# Side-chain replacements in a nanobody against a Streptomyces DUF6303 family protein

Target sequence: MSRLEGPREFVAQLSVWEGCWRLYVVVLGSAERWPEFSFGRGLVVPSVQERSRALDRLGYVLADGARWEWSEDSEIPDDPGSPVLLIGSVRVCSRTEAAL

Starting nanobody: QVQLVESGGGSVQAGGSLRLSCAASGSTTRRLDYGWFRQAPGKEREGVAALPYLGSSTYYANSVKGRFTVSLDNAKNTVYLQMNSLKPEDTALYYCAAKRVGRPPASGPSSMQYWGQGTQVTVSA

The predicted pose of the binder on its target:
Amino acid sequence: MSRLEGPREFVAQLSVWEGCWRLYVVVLGSAERWPEFSFGRGLVVPSVQERSRALDRLGYVLADGARWEWSEDSEIPDDPGSPVLLIGSVRVCSRTEAAL
Amino acid sequence: QVQLVESGGGSVQAGGSLRLSCAASGSTTRRLDYGWFRQAPGKEREGVAALPYLGSSTYYANSVKGRFTVSLDNAKNTVYLQMNSLKPEDTALYYCAAKRVGRPPASGPSSMQYWGQGTQVTVSA
Repeated sequence: MSRLEGPREFVAQLSVWEGCWRLYVVVLGSAERWPEFSFGRGLVVPSVQERSRALDRLGYVLADGARWEWSEDSEIPDDPGSPVLLIGSVRVCSRTEAAL
Repeated sequence: QVQLVESGGGSVQAGGSLRLSCAASGSTTRRLDYGWFRQAPGKEREGVAALPYLGSSTYYANSVKGRFTVSLDNAKNTVYLQMNSLKPEDTALYYCAAKRVGRPPASGPSSMQYWGQGTQVTVSA
């Protein structure tokens, strides 16, 4: 008899930092650095395919039924005159745990 | 800069309940991922529960699933850990920690940026 648990889900977050889109997986409970990928210079939003390739390099895939969600804020949280910060997020799971 | 202050720790008998609070304050408390961690004597610090800023999923260690619930009161900038059906093995110093969304992880060995001083939970048989 096997114990079947669904893959553990994480949140991946995507935003611009220092002129590059940065993608990282939020691994709360780890004392170590979270997995992170930096896209090349430029402010064009990475395509869904580019984001998926970056996640795969980190060892993650989109969770079943997940889709990218976007929110906006100010780069300086208490300064609404500062540039807009766009934050993407998506539910992901470990590639090995996502395999059947 | 963000300061985190935990409260609500104490002593309780096995089977009892406690609610921990983590009040966040400082120049801005927006866009924070929150986590609860604990450390028992002689053991490594471990993650207990987490509340990401974005997404709907909360995270729990397997040892606490179904017994602990993490939540956020935005009006009070306070994160809660409701601990039910407590066991002696839950005895530990409990820490609240946070990381700001929209920044990459810190350059040090830990991705969490802000830590509270901890609140003691002791569960007697």

The site on this DUF6303 protein spans strands and loops. The starting nanobody's CDR3 lies against target Trp17, Tyr24 and Trp34, its CDR1 near target Asp73 and Pro77, and its CDR2 near target Glu9 and Leu28. Residues are numbered sequentially along each chain, without an antibody numbering scheme.

All structures here, and all verdicts on whether binding rises, falls or holds, are computed rather than measured. Each design is compared with its parent, the best design so far, and only one that ranks better passes its replacements on.

## Design 1

What does M112Y do in CDR3?

Prediction: It ranks worse. Met112 rests against target Leu28 and Trp34, whereas tyrosine only grazes Trp34. The nanobody shifts, its Arg31 gaining contacts while its Lys99 stops packing against target Tyr24 and Trp34. A flexible chain may fit this parent more easily than a rigid ring.

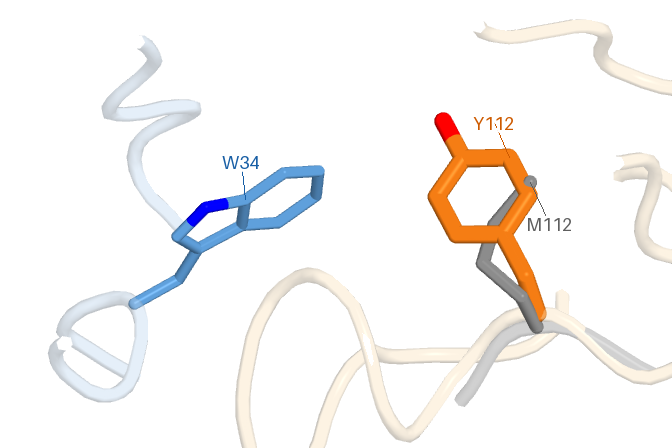
M112Y beside target Trp34, with the old side chain gray, the new one orange and the target blue. These views use one predicted model apiece and draw its polar contacts as dashes; the discussion ignores those that don't recur across predictions.

## Design 2

How do P104A and S111L fare together in CDR3?

Prediction: The pair is deleterious. In the parent, Pro104 lies against target Trp17, and Ser111 touches target Trp34 and hydrogen-bonds to its backbone. Without the proline ring and serine hydroxyl, the nanobody cannot be placed reliably. Either replacement could be responsible.

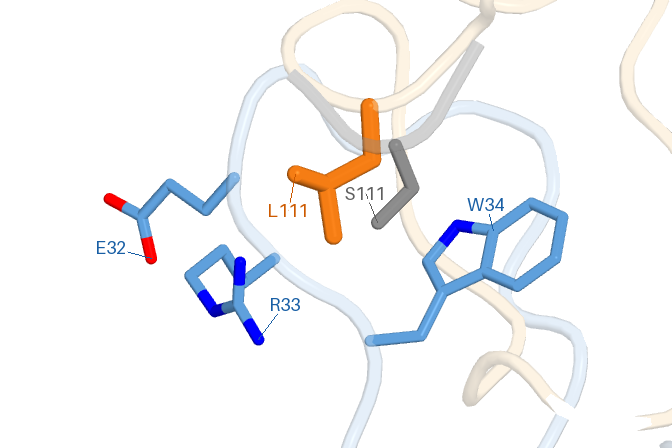
S111L with target Glu32, Arg33 and Trp34.

## Design 3

What follows from R103L in CDR3?

Prediction: The design ranks far worse. Arg103 leans on target Trp17, and its backbone hydrogen-bonds to target Tyr24. Leucine yields no dependable binding arrangement. Since it could make the same backbone bond, the likelier loss is arginine's long, cationic side chain, a good partner for an aromatic ring.

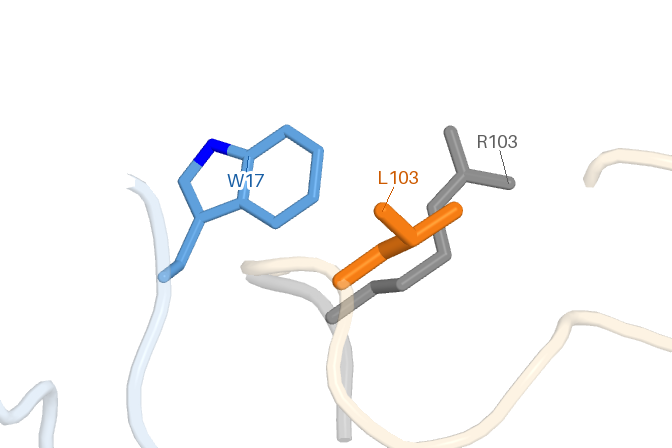
R103L with target Trp17.

## Design 4

How does R30G in CDR1 compare?

Prediction: It is deleterious. Arg30 forms a salt bridge with target Asp73 and a hydrogen bond to the backbone of target Pro77. Glycine merely brushes Pro77, and the nanobody moves, gaining CDR2 contacts but losing CDR3 packing. The charge pair probably helps set its orientation.

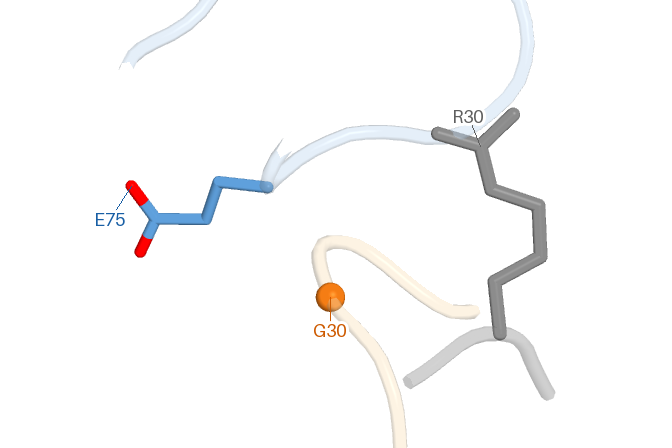
R30G with target Glu75.

## Design 5

What is the effect of S111V in CDR3?

Prediction: It is neutral, so Ser111 stays. Valine gives up serine's hydrogen bond to target Trp34 but still touches that residue, and adds packing and a backbone hydrogen bond with target Ala31. Gains and losses appear to balance.

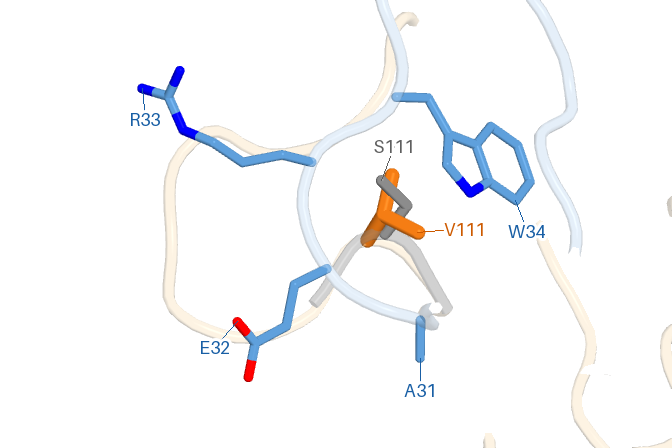
S111V with target Ala31, Glu32, Arg33 and Trp34.

## Design 6

What happens with P105G in CDR3?

Prediction: This replacement is strongly deleterious. Pro105 nestles against target Tyr24 and Trp34, while the glycine variant has no trustworthy placement. Removing the ring probably costs both nonpolar surface and loop stiffness.

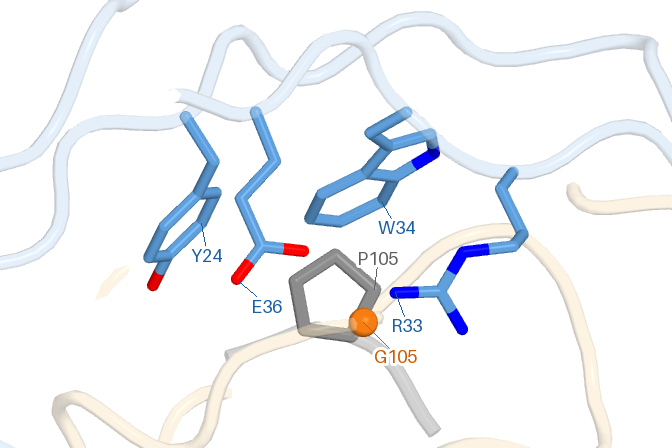
P105G with target Tyr24, Arg33, Trp34 and Glu36.

## Design 7

Where does the CDR3 pair G102F and S110Q rank?

Prediction: Far worse than the parent. Gly102 lightly touches target residues including Ser15, Tyr24 and Leu85, and Ser110 shares a backbone hydrogen bond with target Ala31. The variant's position is uncertain. Phenylalanine may lack room, but its effect cannot be separated from glutamine's.

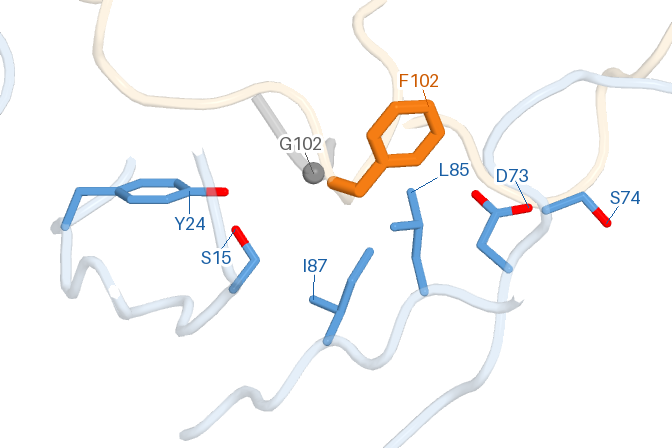
G102F with target Ser15, Tyr24, Leu85 and Ile87.

## Design 8

What comes of R31T in CDR1 with L54W in CDR2?

Prediction: Together they rank far worse. Arg31 makes a salt bridge to target Asp73 and hydrogen-bonds to the backbone of target Ser74, while Leu54 meets target Ser89. No convincing complex emerges for the variant. Lost charge, added bulk or both could explain this.

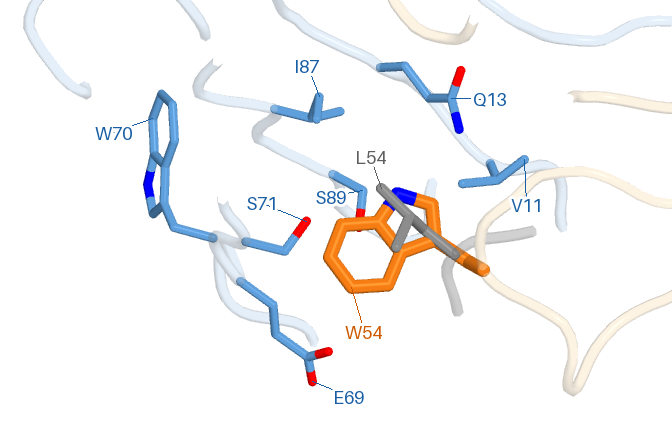
L54W with target Val11, Trp70, Ser71 and Ser89.

## Design 9

How does K99R fare in CDR3?

Prediction: It ranks better and becomes the parent. Lys99 contacts target Tyr24 and Trp34, hydrogen-bonding to the former, while arginine here keeps only Trp34. Binder Pro104 gains contact with target Arg22, but backbone hydrogen bonds to target Tyr24 and Ala31 disappear. Arginine's flat, charged group may suit tryptophan, though the contacts do not clearly explain the gain.

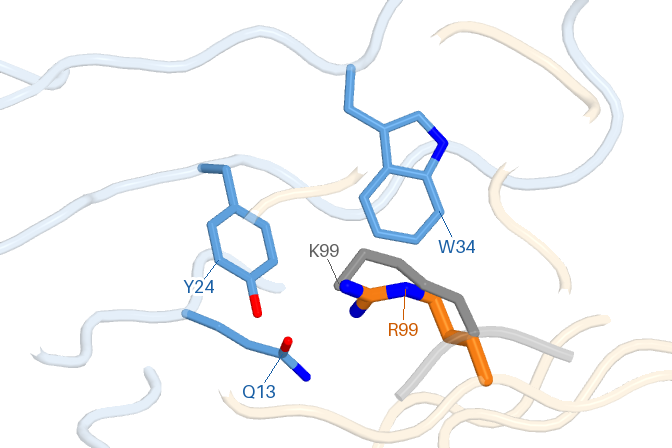
K99R with target Gln13, Tyr24 and Trp34.

## Design 10

What does V101Q do in CDR3?

Prediction: It is strongly deleterious. Val101 fits against target Gln13 and Ile87, and with glutamine the binding mode is unresolved. This strand surface seems to prefer a compact, nonpolar side chain to a longer, polar one.

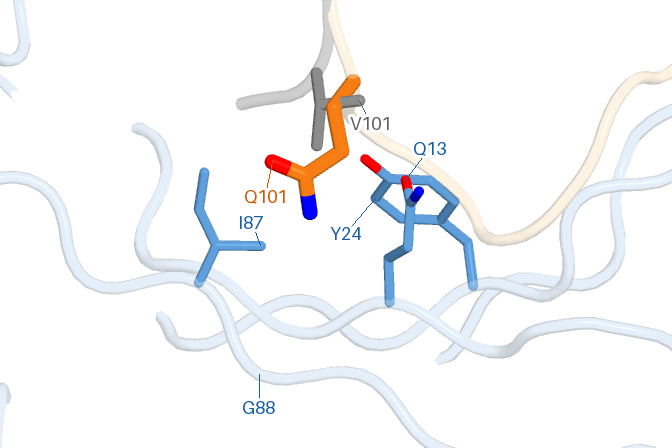
V101Q with target Gln13, Tyr24 and Ile87.

## Design 11

How does R100K in CDR3 compare?

Prediction: It ranks far worse, despite keeping the charge. Arg100 lies against target Pro77, but lysine finds no lasting partner. The nanobody repositions, and its Arg30 loses the salt bridge to target Asp73. Arginine's shape may help hold this region in place.

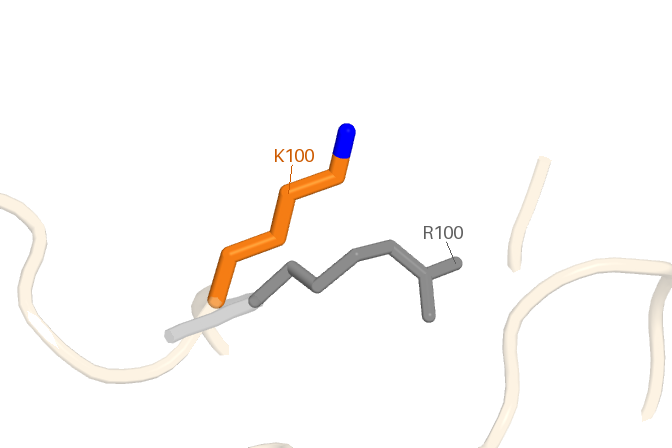
R100K in the nanobody.

## Design 12

What happens when Y53K in CDR2 accompanies P105L in CDR3?

Prediction: The combination is strongly deleterious. Tyr53 hydrogen-bonds to target Ser71, and Pro105 sits against target Tyr24 and Trp34. The variant cannot be positioned with confidence. Losing proline is a plausible cause, given design 6, but neither replacement is tested alone.

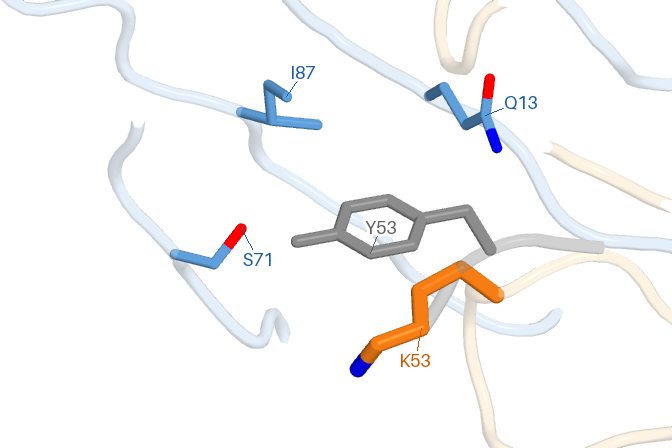
Y53K with target Gln13, Ser71 and Ile87.

## Design 13

What is the effect of S27F in CDR1?

Prediction: The design ranks worse. Ser27 skims target Asp78, whereas phenylalanine makes no consistent contact. The nanobody shifts, and its Arg30 and Arg31 lose their salt bridges to target Asp73, although its Arg100 gains one. A large hydrophobic ring may be ill suited to this acidic edge.

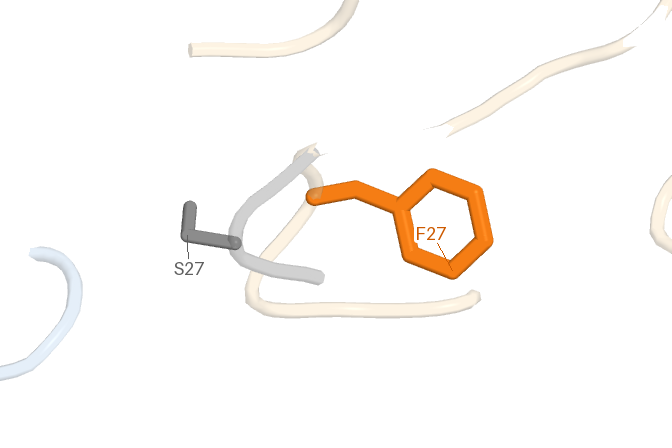
S27F in the nanobody.

## Design 14

What follows from A106S in CDR3?

Prediction: It is beneficial and joins K99R in the parent. Ala106 only just reaches target Arg33, and serine has no stable target contact here. Binder Trp115 newly meets target Ala31, but the local contacts leave the benefit unexplained.

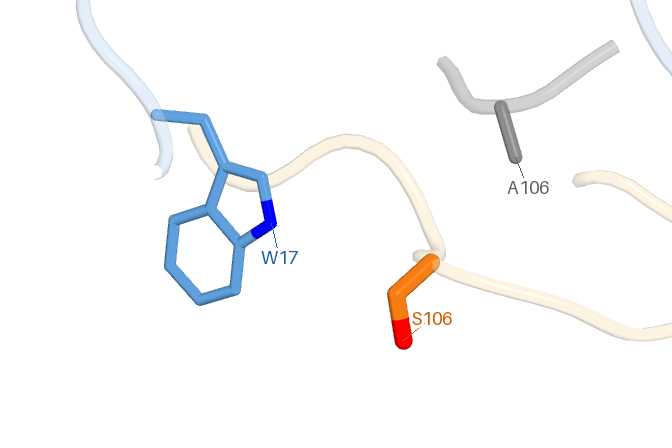
A106S with target Trp17.

## Design 15

How does R99K, restoring the original CDR3 lysine, fare?

Prediction: It ranks worse, so arginine stays. In this parent, Arg99 hydrogen-bonds to target Gln13 and Tyr24 and presses against target Tyr24 and Trp34. Lysine retains only Trp34. Together with design 9, this suggests that arginine's broader head group suits the polar and aromatic surroundings.

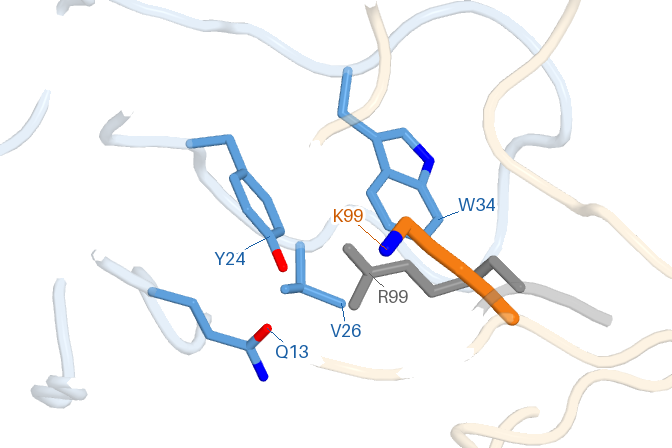
R99K with target Gln13, Tyr24, Val26 and Trp34.

## Design 16

What do D33N in CDR1 and M112Y in CDR3 do together?

Prediction: They rank better, and both enter the parent. Asp33 hardly contacts target Val26, whereas asparagine hydrogen-bonds to target Gln13 and rests against target Trp34. Tyr112 keeps methionine's contact with Trp34. CDR2 gains contacts with target Phe10 and Val11, while some packing at target Leu28 and Gly29 is lost.

A neutral amide may be easier to bury than a carboxylate. M112Y alone is deleterious in design 1, but that parent differs and D33N is never isolated, so the credit belongs to the pair.

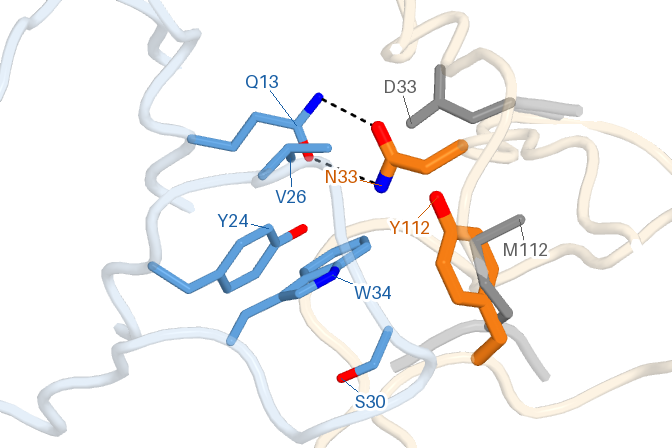
D33N and M112Y with target Gln13, Tyr24, Val26 and Trp34.

## Design 17

Where does S56G in CDR2 rank?

Prediction: About level with the parent, which keeps Ser56. Serine has no persistent target contact, and glycine only grazes target Val11, so the side chain seems to contribute little.

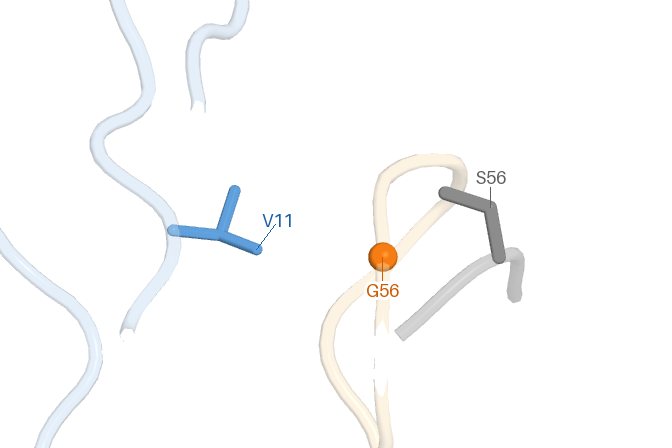
S56G with target Val11.

## Design 18

What does S107D do in CDR3?

Prediction: It is neutral and is not kept. Serine and aspartate both just brush target Arg33, and the added negative charge forms no salt bridge.

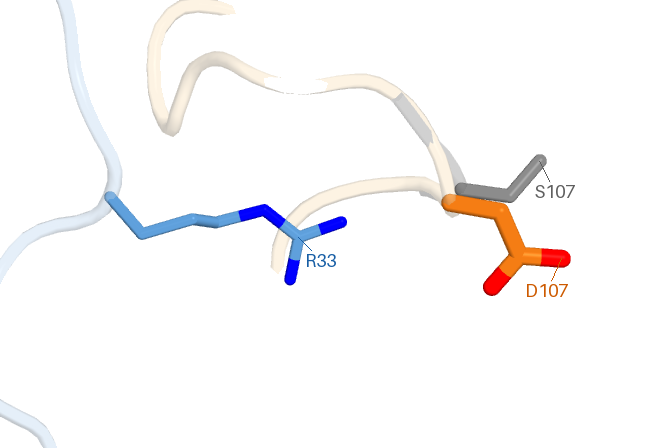
S107D with target Arg33.

## What the predictions favor

The best overall is design 16, carrying D33N, K99R, A106S and M112Y. It ranks far better than the start, and its interface is predicted with confidence.

Final nanobody: QVQLVESGGGSVQAGGSLRLSCAASGSTTRRLNYGWFRQAPGKEREGVAALPYLGSSTYYANSVKGRFTVSLDNAKNTVYLQMNSLKPEDTALYYCAARRVGRPPSSGPSSYQYWGQGTQVTVSA

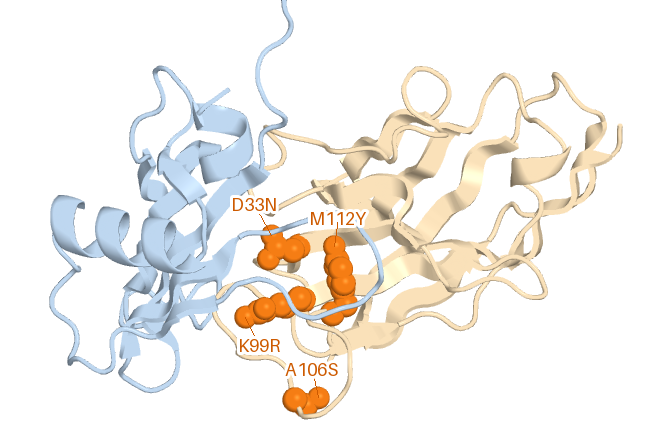
The final complex, with the target pale blue, the binder pale orange and side chains that differ from the start as orange spheres.

The predictions favor a CDR3 fitted closely to target Trp17, Tyr24 and Trp34. On the binder, that means arginine over lysine at 99 and 100, compact valine at 101 against target Ile87, arginine at 103 against target Trp17, and proline at 105. Serine is preferred at 106, whose backbone hydrogen-bonds to target Arg33 in the final model. Binder Asn33 and Tyr112 are favored as a pair around target Trp34.

On the flanks, positively charged Arg30 and Arg31 of the binder engage target Asp73, while its Pro52 and Tyr59 cover the surface around target Val11 and Val26. Binder positions 56, 107 and 111 tolerate glycine, aspartate and valine, respectively, without gain.

The predictions argue against stripping the side chain from binder position 30 or 105, and against phenylalanine at 27, glutamine at 101 or leucine at 103. Added bulk at 54 or 102 also warrants caution, though that evidence comes only from paired replacements.